Researcher: An arginine on a target helix stands beside a patch of nonpolar side chains at this site. The target is a bacterial polymerase beta nucleotidyltransferase domain-containing protein, and the design is an 84-residue minibinder.

Target sequence: MWCFPIKKAILFGSYAKGTFDKDSDMDLAIFSDYFEKMGRVEGTAFLLLTAMDYDVDLEPIAFTAKEYMEPTGLVQEIIDTGKDIPITMDRVKGTITSPL

Starting binder: SNLPAARAGVYGAAKIAKSGGPKLLKKVIKFFRIFILLIKDDIQQLEAKGRRSEEEERDLRMLKELFVDARRDLRDMRRQLANR

Modeller: That arginine is R40, and the binder faces the site with its second helix. All structures and binding effects here are computed, and none is measured. Each step is compared with the parent sequence, meaning the best design so far.

Researcher: I only have budget for improved binding. Does F35M qualify?

Modeller: It doesn't; predicted binding is flat. Binder F35, in helix 2, rests against target V41, whereas methionine only grazes it.

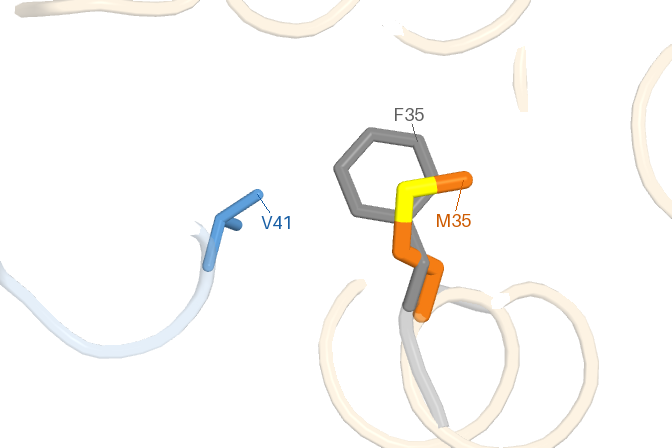
F35M beside target V41, with the old side chain gray, the new one orange and target residues blue. In every panel, a dashed line is a polar contact in that particular model; the discussion ignores those that don't recur across predictions.

Researcher: If the binder carried I34E+L37M, would it bind more strongly?

Modeller: No, it is predicted to weaken sharply. Binder I34 packs against target T44, E59 and I61, and L37 against target L74; the variant has no reliable placement. A buried carboxylate near E59 could be responsible, but neither substitution is isolated.

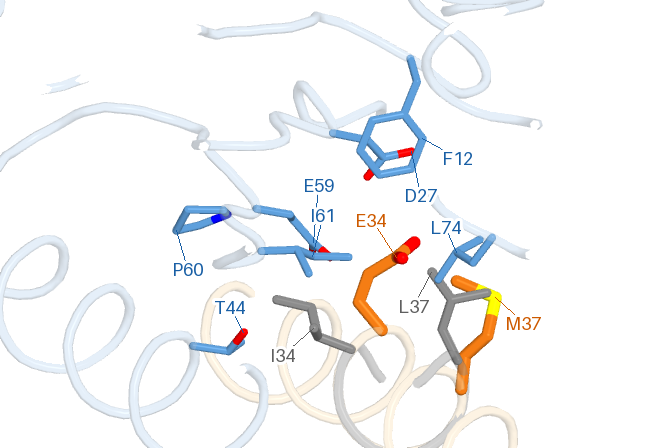
I34E+L37M among target F12, D27, T44, E59, P60, I61 and L74.

Researcher: Is D41Y an upgrade over the parent sequence?

Modeller: No, it's a large predicted downgrade. Binder D41 forms a salt bridge with target R40 and a hydrogen bond to the L74 backbone. Tyrosine leaves the docking uncertain, perhaps because its ring cannot fit that polar arrangement.

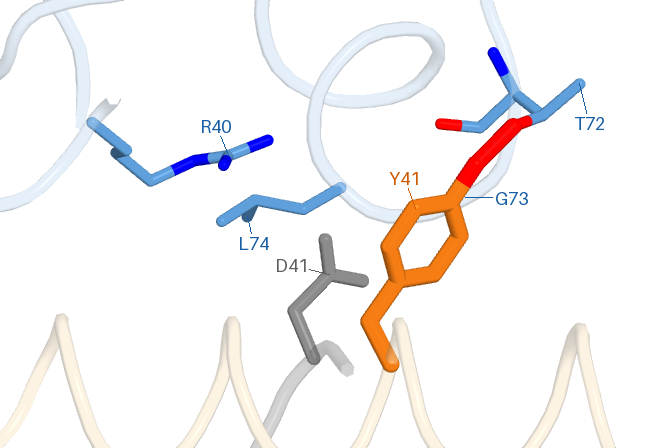
D41Y with target R40, T72, G73 and L74.

Researcher: Does L38W earn a place in the budget?

Modeller: It doesn't; computed binding falls steeply. Binder L38 nestles among target R40, I61 and F63. Tryptophan may be too bulky there, though no dependable complex is available to show it.

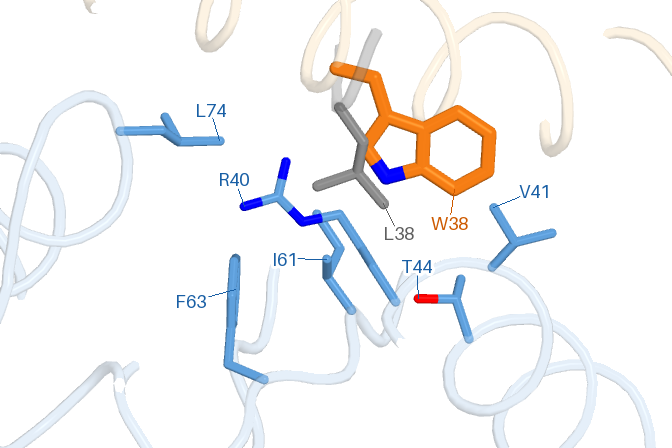
L38W with target residues including R40, I61 and F63.

Researcher: Would R33H strengthen binding?

Modeller: No, it is expected to weaken it. Binder R33 bridges to target D25 and E59, while the shorter, mostly neutral histidine merely touches E59. Binder K30 picks up D25, apparently without making up the loss.

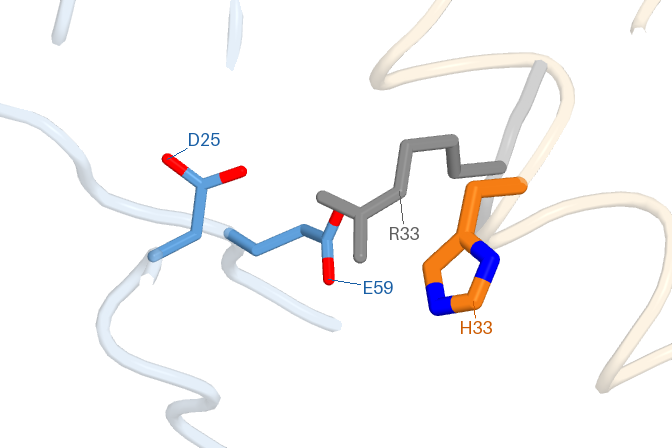
R33H with target D25 and E59.

Researcher: Is K30H an upgrade?

Modeller: No, it's a predicted downgrade. Binder K30 lies along target L48, D57 and E59, pairing with D57 and hydrogen-bonding to the L58 backbone. Histidine contacts only E59, with a hydrogen bond, which suggests that lysine's reach matters.

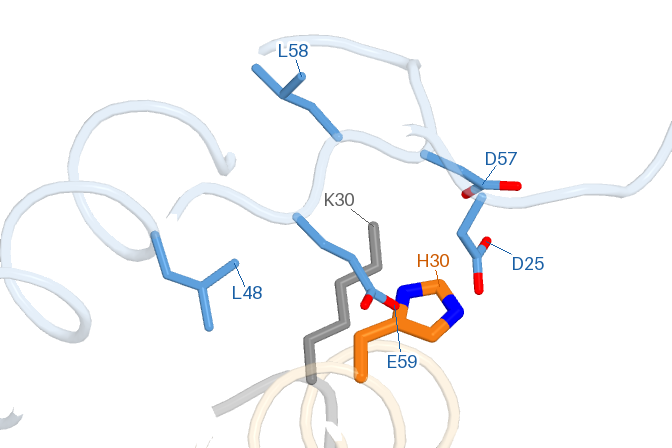
K30H with target D25, L48, D57, L58 and E59.

Researcher: Does K27R+I34R qualify as an improvement?

Modeller: It doesn't; predicted binding drops heavily, with no trustworthy pose. In the parent sequence, K27 hydrogen-bonds to the target's L48 backbone. Losing the binder's nonpolar I34 to a charged residue is again a plausible cause, though K27R may contribute.

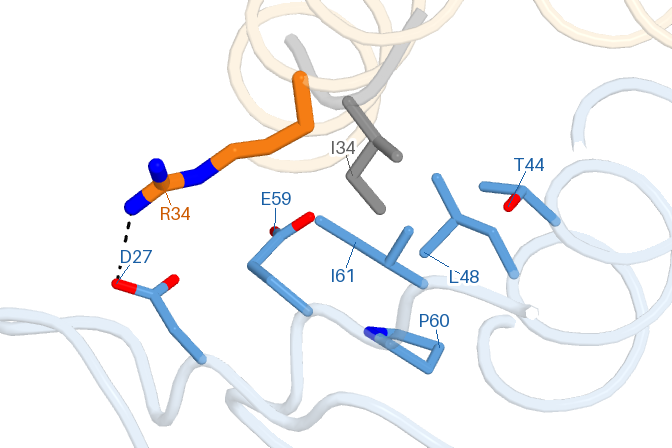
I34R with target D27, T44, L48, E59, P60 and I61.

Researcher: With D42Q, would binding get stronger?

Modeller: No, it is modelled as far weaker. Binder D42 makes a salt bridge with target R40, which neutral glutamine cannot do. The charge probably matters, although the variant's placement is unresolved.

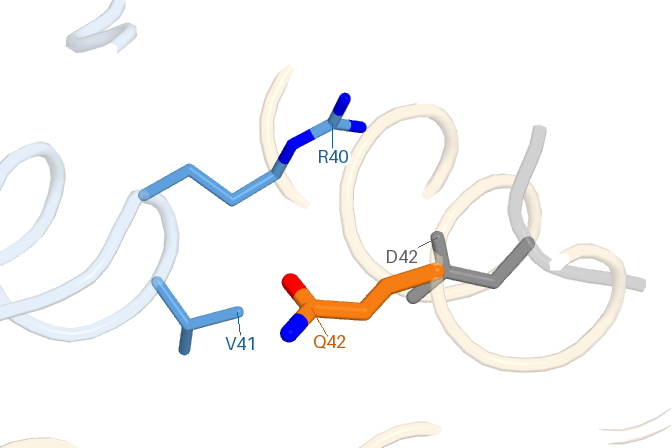
D42Q with target R40 and V41.

Researcher: Is K27V an upgrade?

Modeller: Yes, it's a predicted upgrade, and it becomes the parent sequence. Valine trades the bond to the target's L48 backbone for packing on M52, where a compact nonpolar group seems to suit. Binder K23 also reaches M52, and binder K30 exchanges its salt bridge with target D57 for a bond to the V56 backbone.

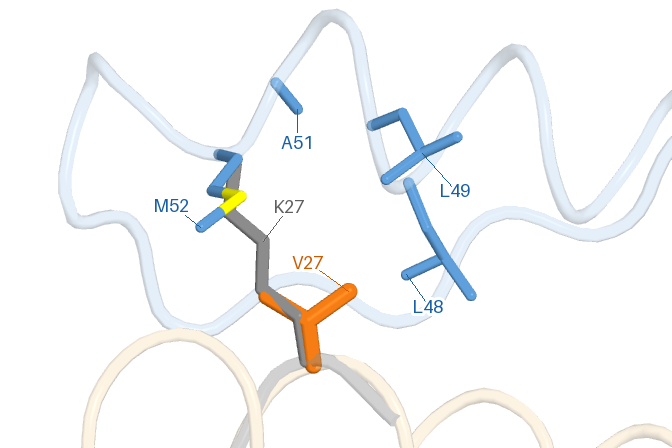
K27V with target L48, L49, A51 and M52.

Researcher: Is D41P worth funding for better binding?

Modeller: It isn't; computed binding plunges, and no credible pose emerges. Proline lacks the carboxylate that engages target R40 and the L74 backbone, and it may distort helix 2.

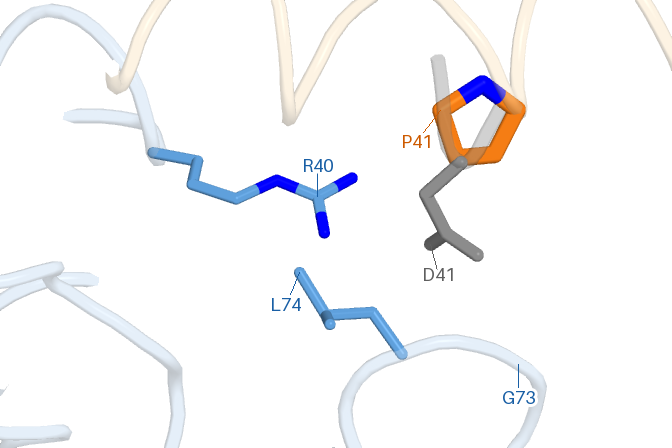
D41P with target R40, G73 and L74.

Researcher: Would D41N tighten binding?

Modeller: No, it is predicted to weaken it greatly, leaving the docking unsettled. Asparagine is close to aspartate in size, so this result, with tyrosine and proline, suggests the position needs the carboxylate itself.

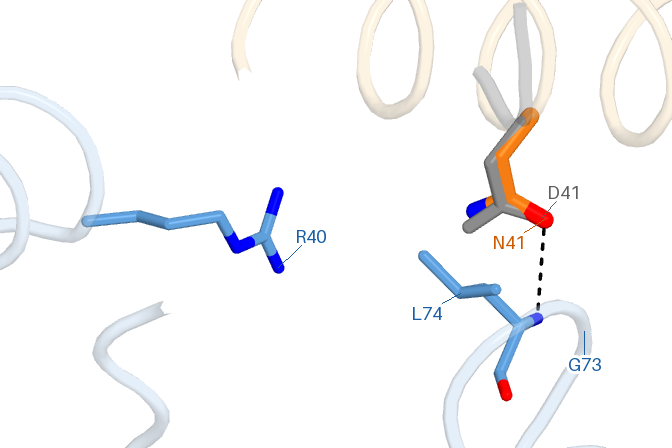
D41N with target R40, G73 and L74.

Researcher: Is R33K+L38W an upgrade?

Modeller: No, it's a modelled downgrade. Binder K33 pairs with target D25 and E59. Binder W38 gains target V41 and T44 but loses F63, while binder F31, F35 and D41 each give up an interaction. Crowding by tryptophan would fit the earlier L38W result, but R33K's share is unknown.

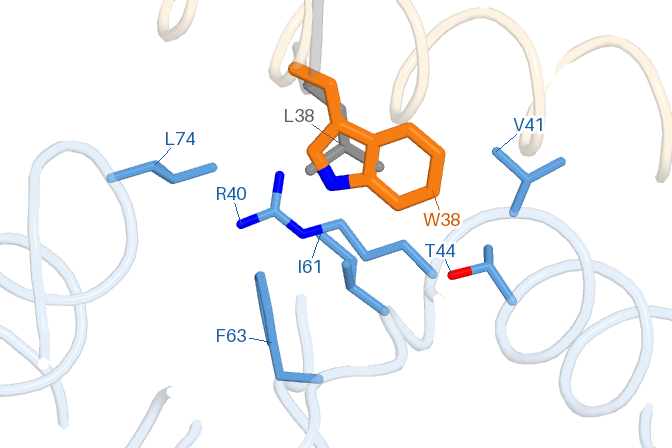
L38W with target R40, V41, T44, I61, F63 and L74.

Researcher: Does K30A make the budget?

Modeller: It doesn't; predicted binding goes far down, with no convincing placement. Alanine is too short to replace lysine's packing on target L48 and E59 or its bonds to the V56 and L58 backbones. As with histidine, reach appears important.

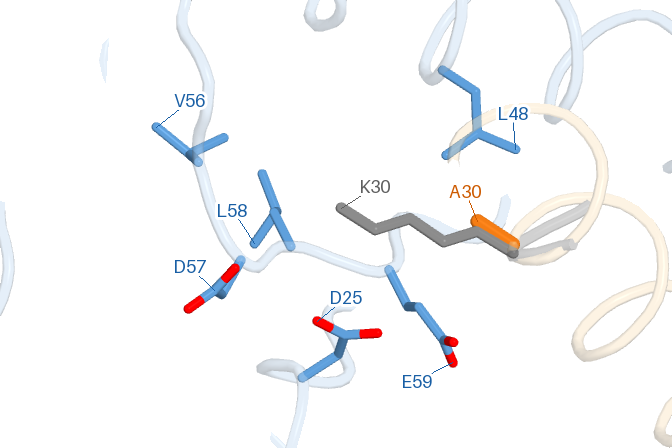
K30A laid onto the parent sequence's pose, with target D25, L48 and V56 through E59.

Researcher: If the binder carried R51E, would it hold more tightly?

Modeller: No, predicted binding stays about the same. Position 51 is in a binder loop, where neither residue makes lasting contact with the target.

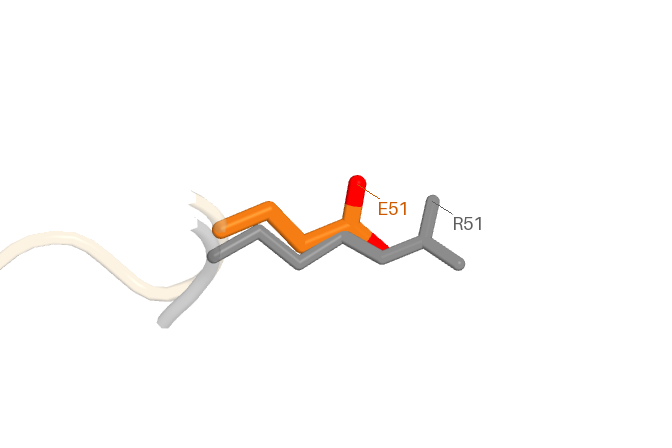
R51E, with no target residue near enough to draw.

Researcher: Is Q45L an upgrade?

Modeller: No, it's a sideways move in the predictions. Binder Q45 hydrogen-bonds to target T72 and touches G73. Leucine keeps only the G73 contact, so that hydrogen bond looks dispensable.

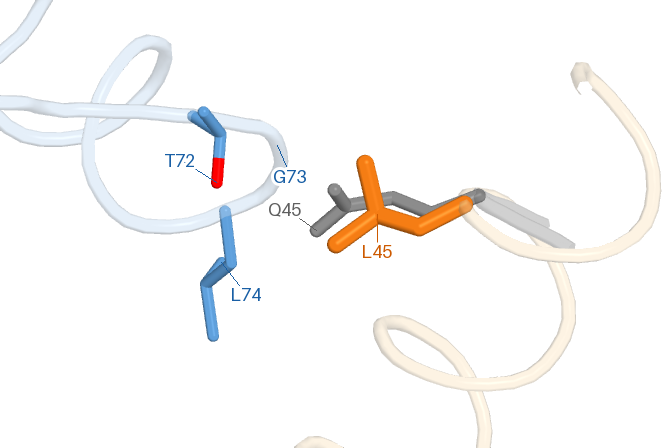
Q45L with target T72, G73 and L74.

Researcher: Does A6Y+M77T qualify for the budget?

Modeller: It qualifies; predicted binding rises, and both substitutions enter the parent sequence. In helix 1, Y6 hydrogen-bonds to target R40 and leans on V41, where alanine has no stable contact. Position 77, in helix 3, stays off the interface. Tyrosine is the visible explanation, but its effect is not isolated. Binder D41 loses its bridge to R40 here, so that pairing alone may not explain the preference for aspartate.

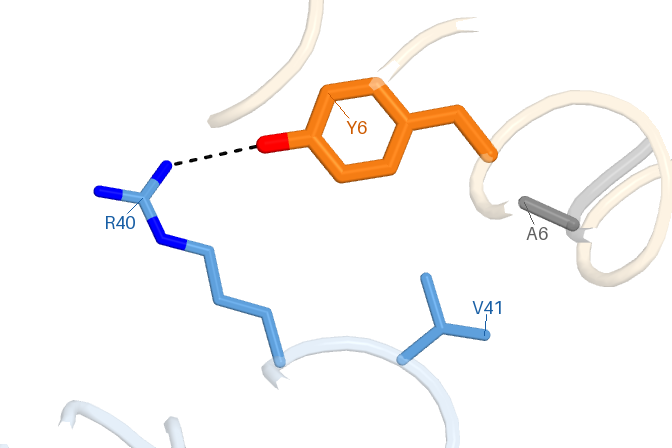
A6Y with target R40 and V41.

Researcher: Would G9L make binding stronger?

Modeller: No, it is expected to be much weaker. Binder G9, in helix 1, just brushes target V41. Leucine packs on V41 and A45, but binder Y6 loses its bond to target R40, and binder K23 and K30 lose packing on target M52 and L48, respectively. The bulk may shift the binder, at a cost that two regained salt bridges don't cover.

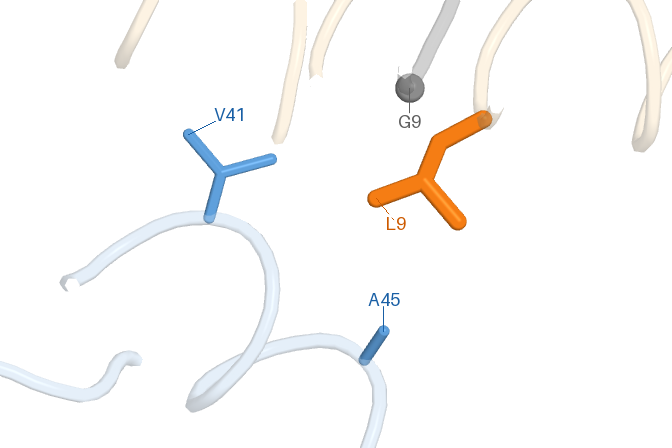
G9L with target V41 and A45.

Researcher: Is F35M an upgrade over the current parent sequence?

Modeller: Yes, it's a predicted upgrade, and it is carried forward. Both side chains touch target V41 and T44, so the difference may lie nearby: binder Y6 now packs on target R40, binder D42 bridges to it, and binder F31 regains target A45. Flexible methionine may let its neighbours settle. The same substitution is neutral in the starting binder, so context matters.

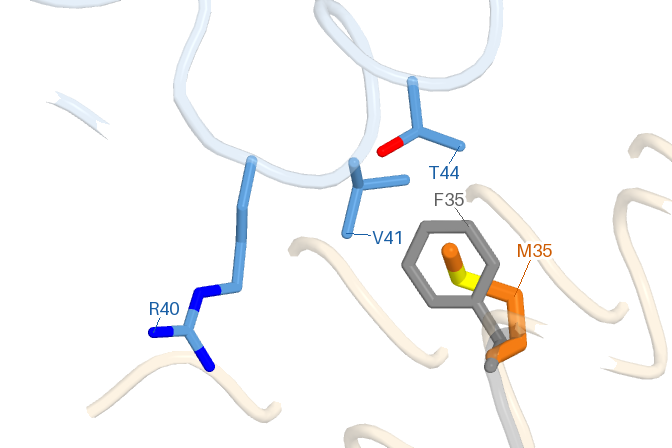
F35M with target R40, V41 and T44.

Researcher: Does R84Q qualify on binding?

Modeller: It doesn't; computed binding is flat. Neither residue engages the target steadily from the binder's terminal loop.

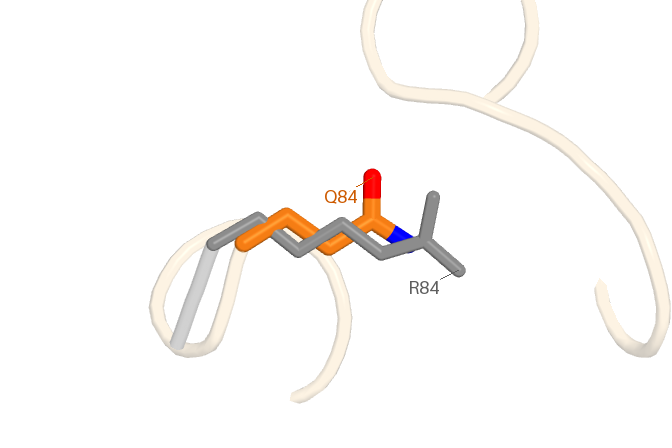
R84Q, with no target residue near enough to draw.

Researcher: Which design ranks best overall?

Modeller: The one carrying A6Y+K27V+F35M+M77T. It is predicted to bind far better than the start, with a confidently modelled interface.

Final binder: SNLPAYRAGVYGAAKIAKSGGPKLLKVVIKFFRIMILLIKDDIQQLEAKGRRSEEEERDLRMLKELFVDARRDLRDTRRQLANR

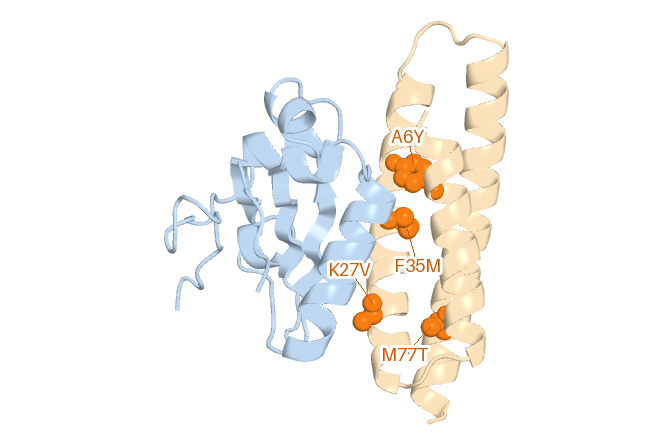
The final complex, with the target pale blue, the binder pale orange and side chains that differ from the start as orange spheres.

Researcher: What does this target want from a binder?

Modeller: The predictions favor a helix with a nonpolar face. Binder V27 meets target L48 and M52; binder F31, I34 and M35 cover the patch around target V41 and T44; and binder L37 and L38 reach target F12, L74, I61 and F63.

Around that face, they favor long positive side chains at binder 30 and 33, directed at target E59 and the nearby backbone. They also favor aspartates at 41, for the target's L74 backbone, and at 42, for R40. On helix 1, tyrosine at 6 appears useful alongside T77, and glycine at 9 is much preferred to leucine. The substitutions at 45, 51 and 84 matter little.

The predictions argue against shortening K30, putting histidine at 33, removing either carboxylate, or adding bulk at 9 or 38. Charge at 34 also looks unfavorable, though that evidence comes only from paired substitutions.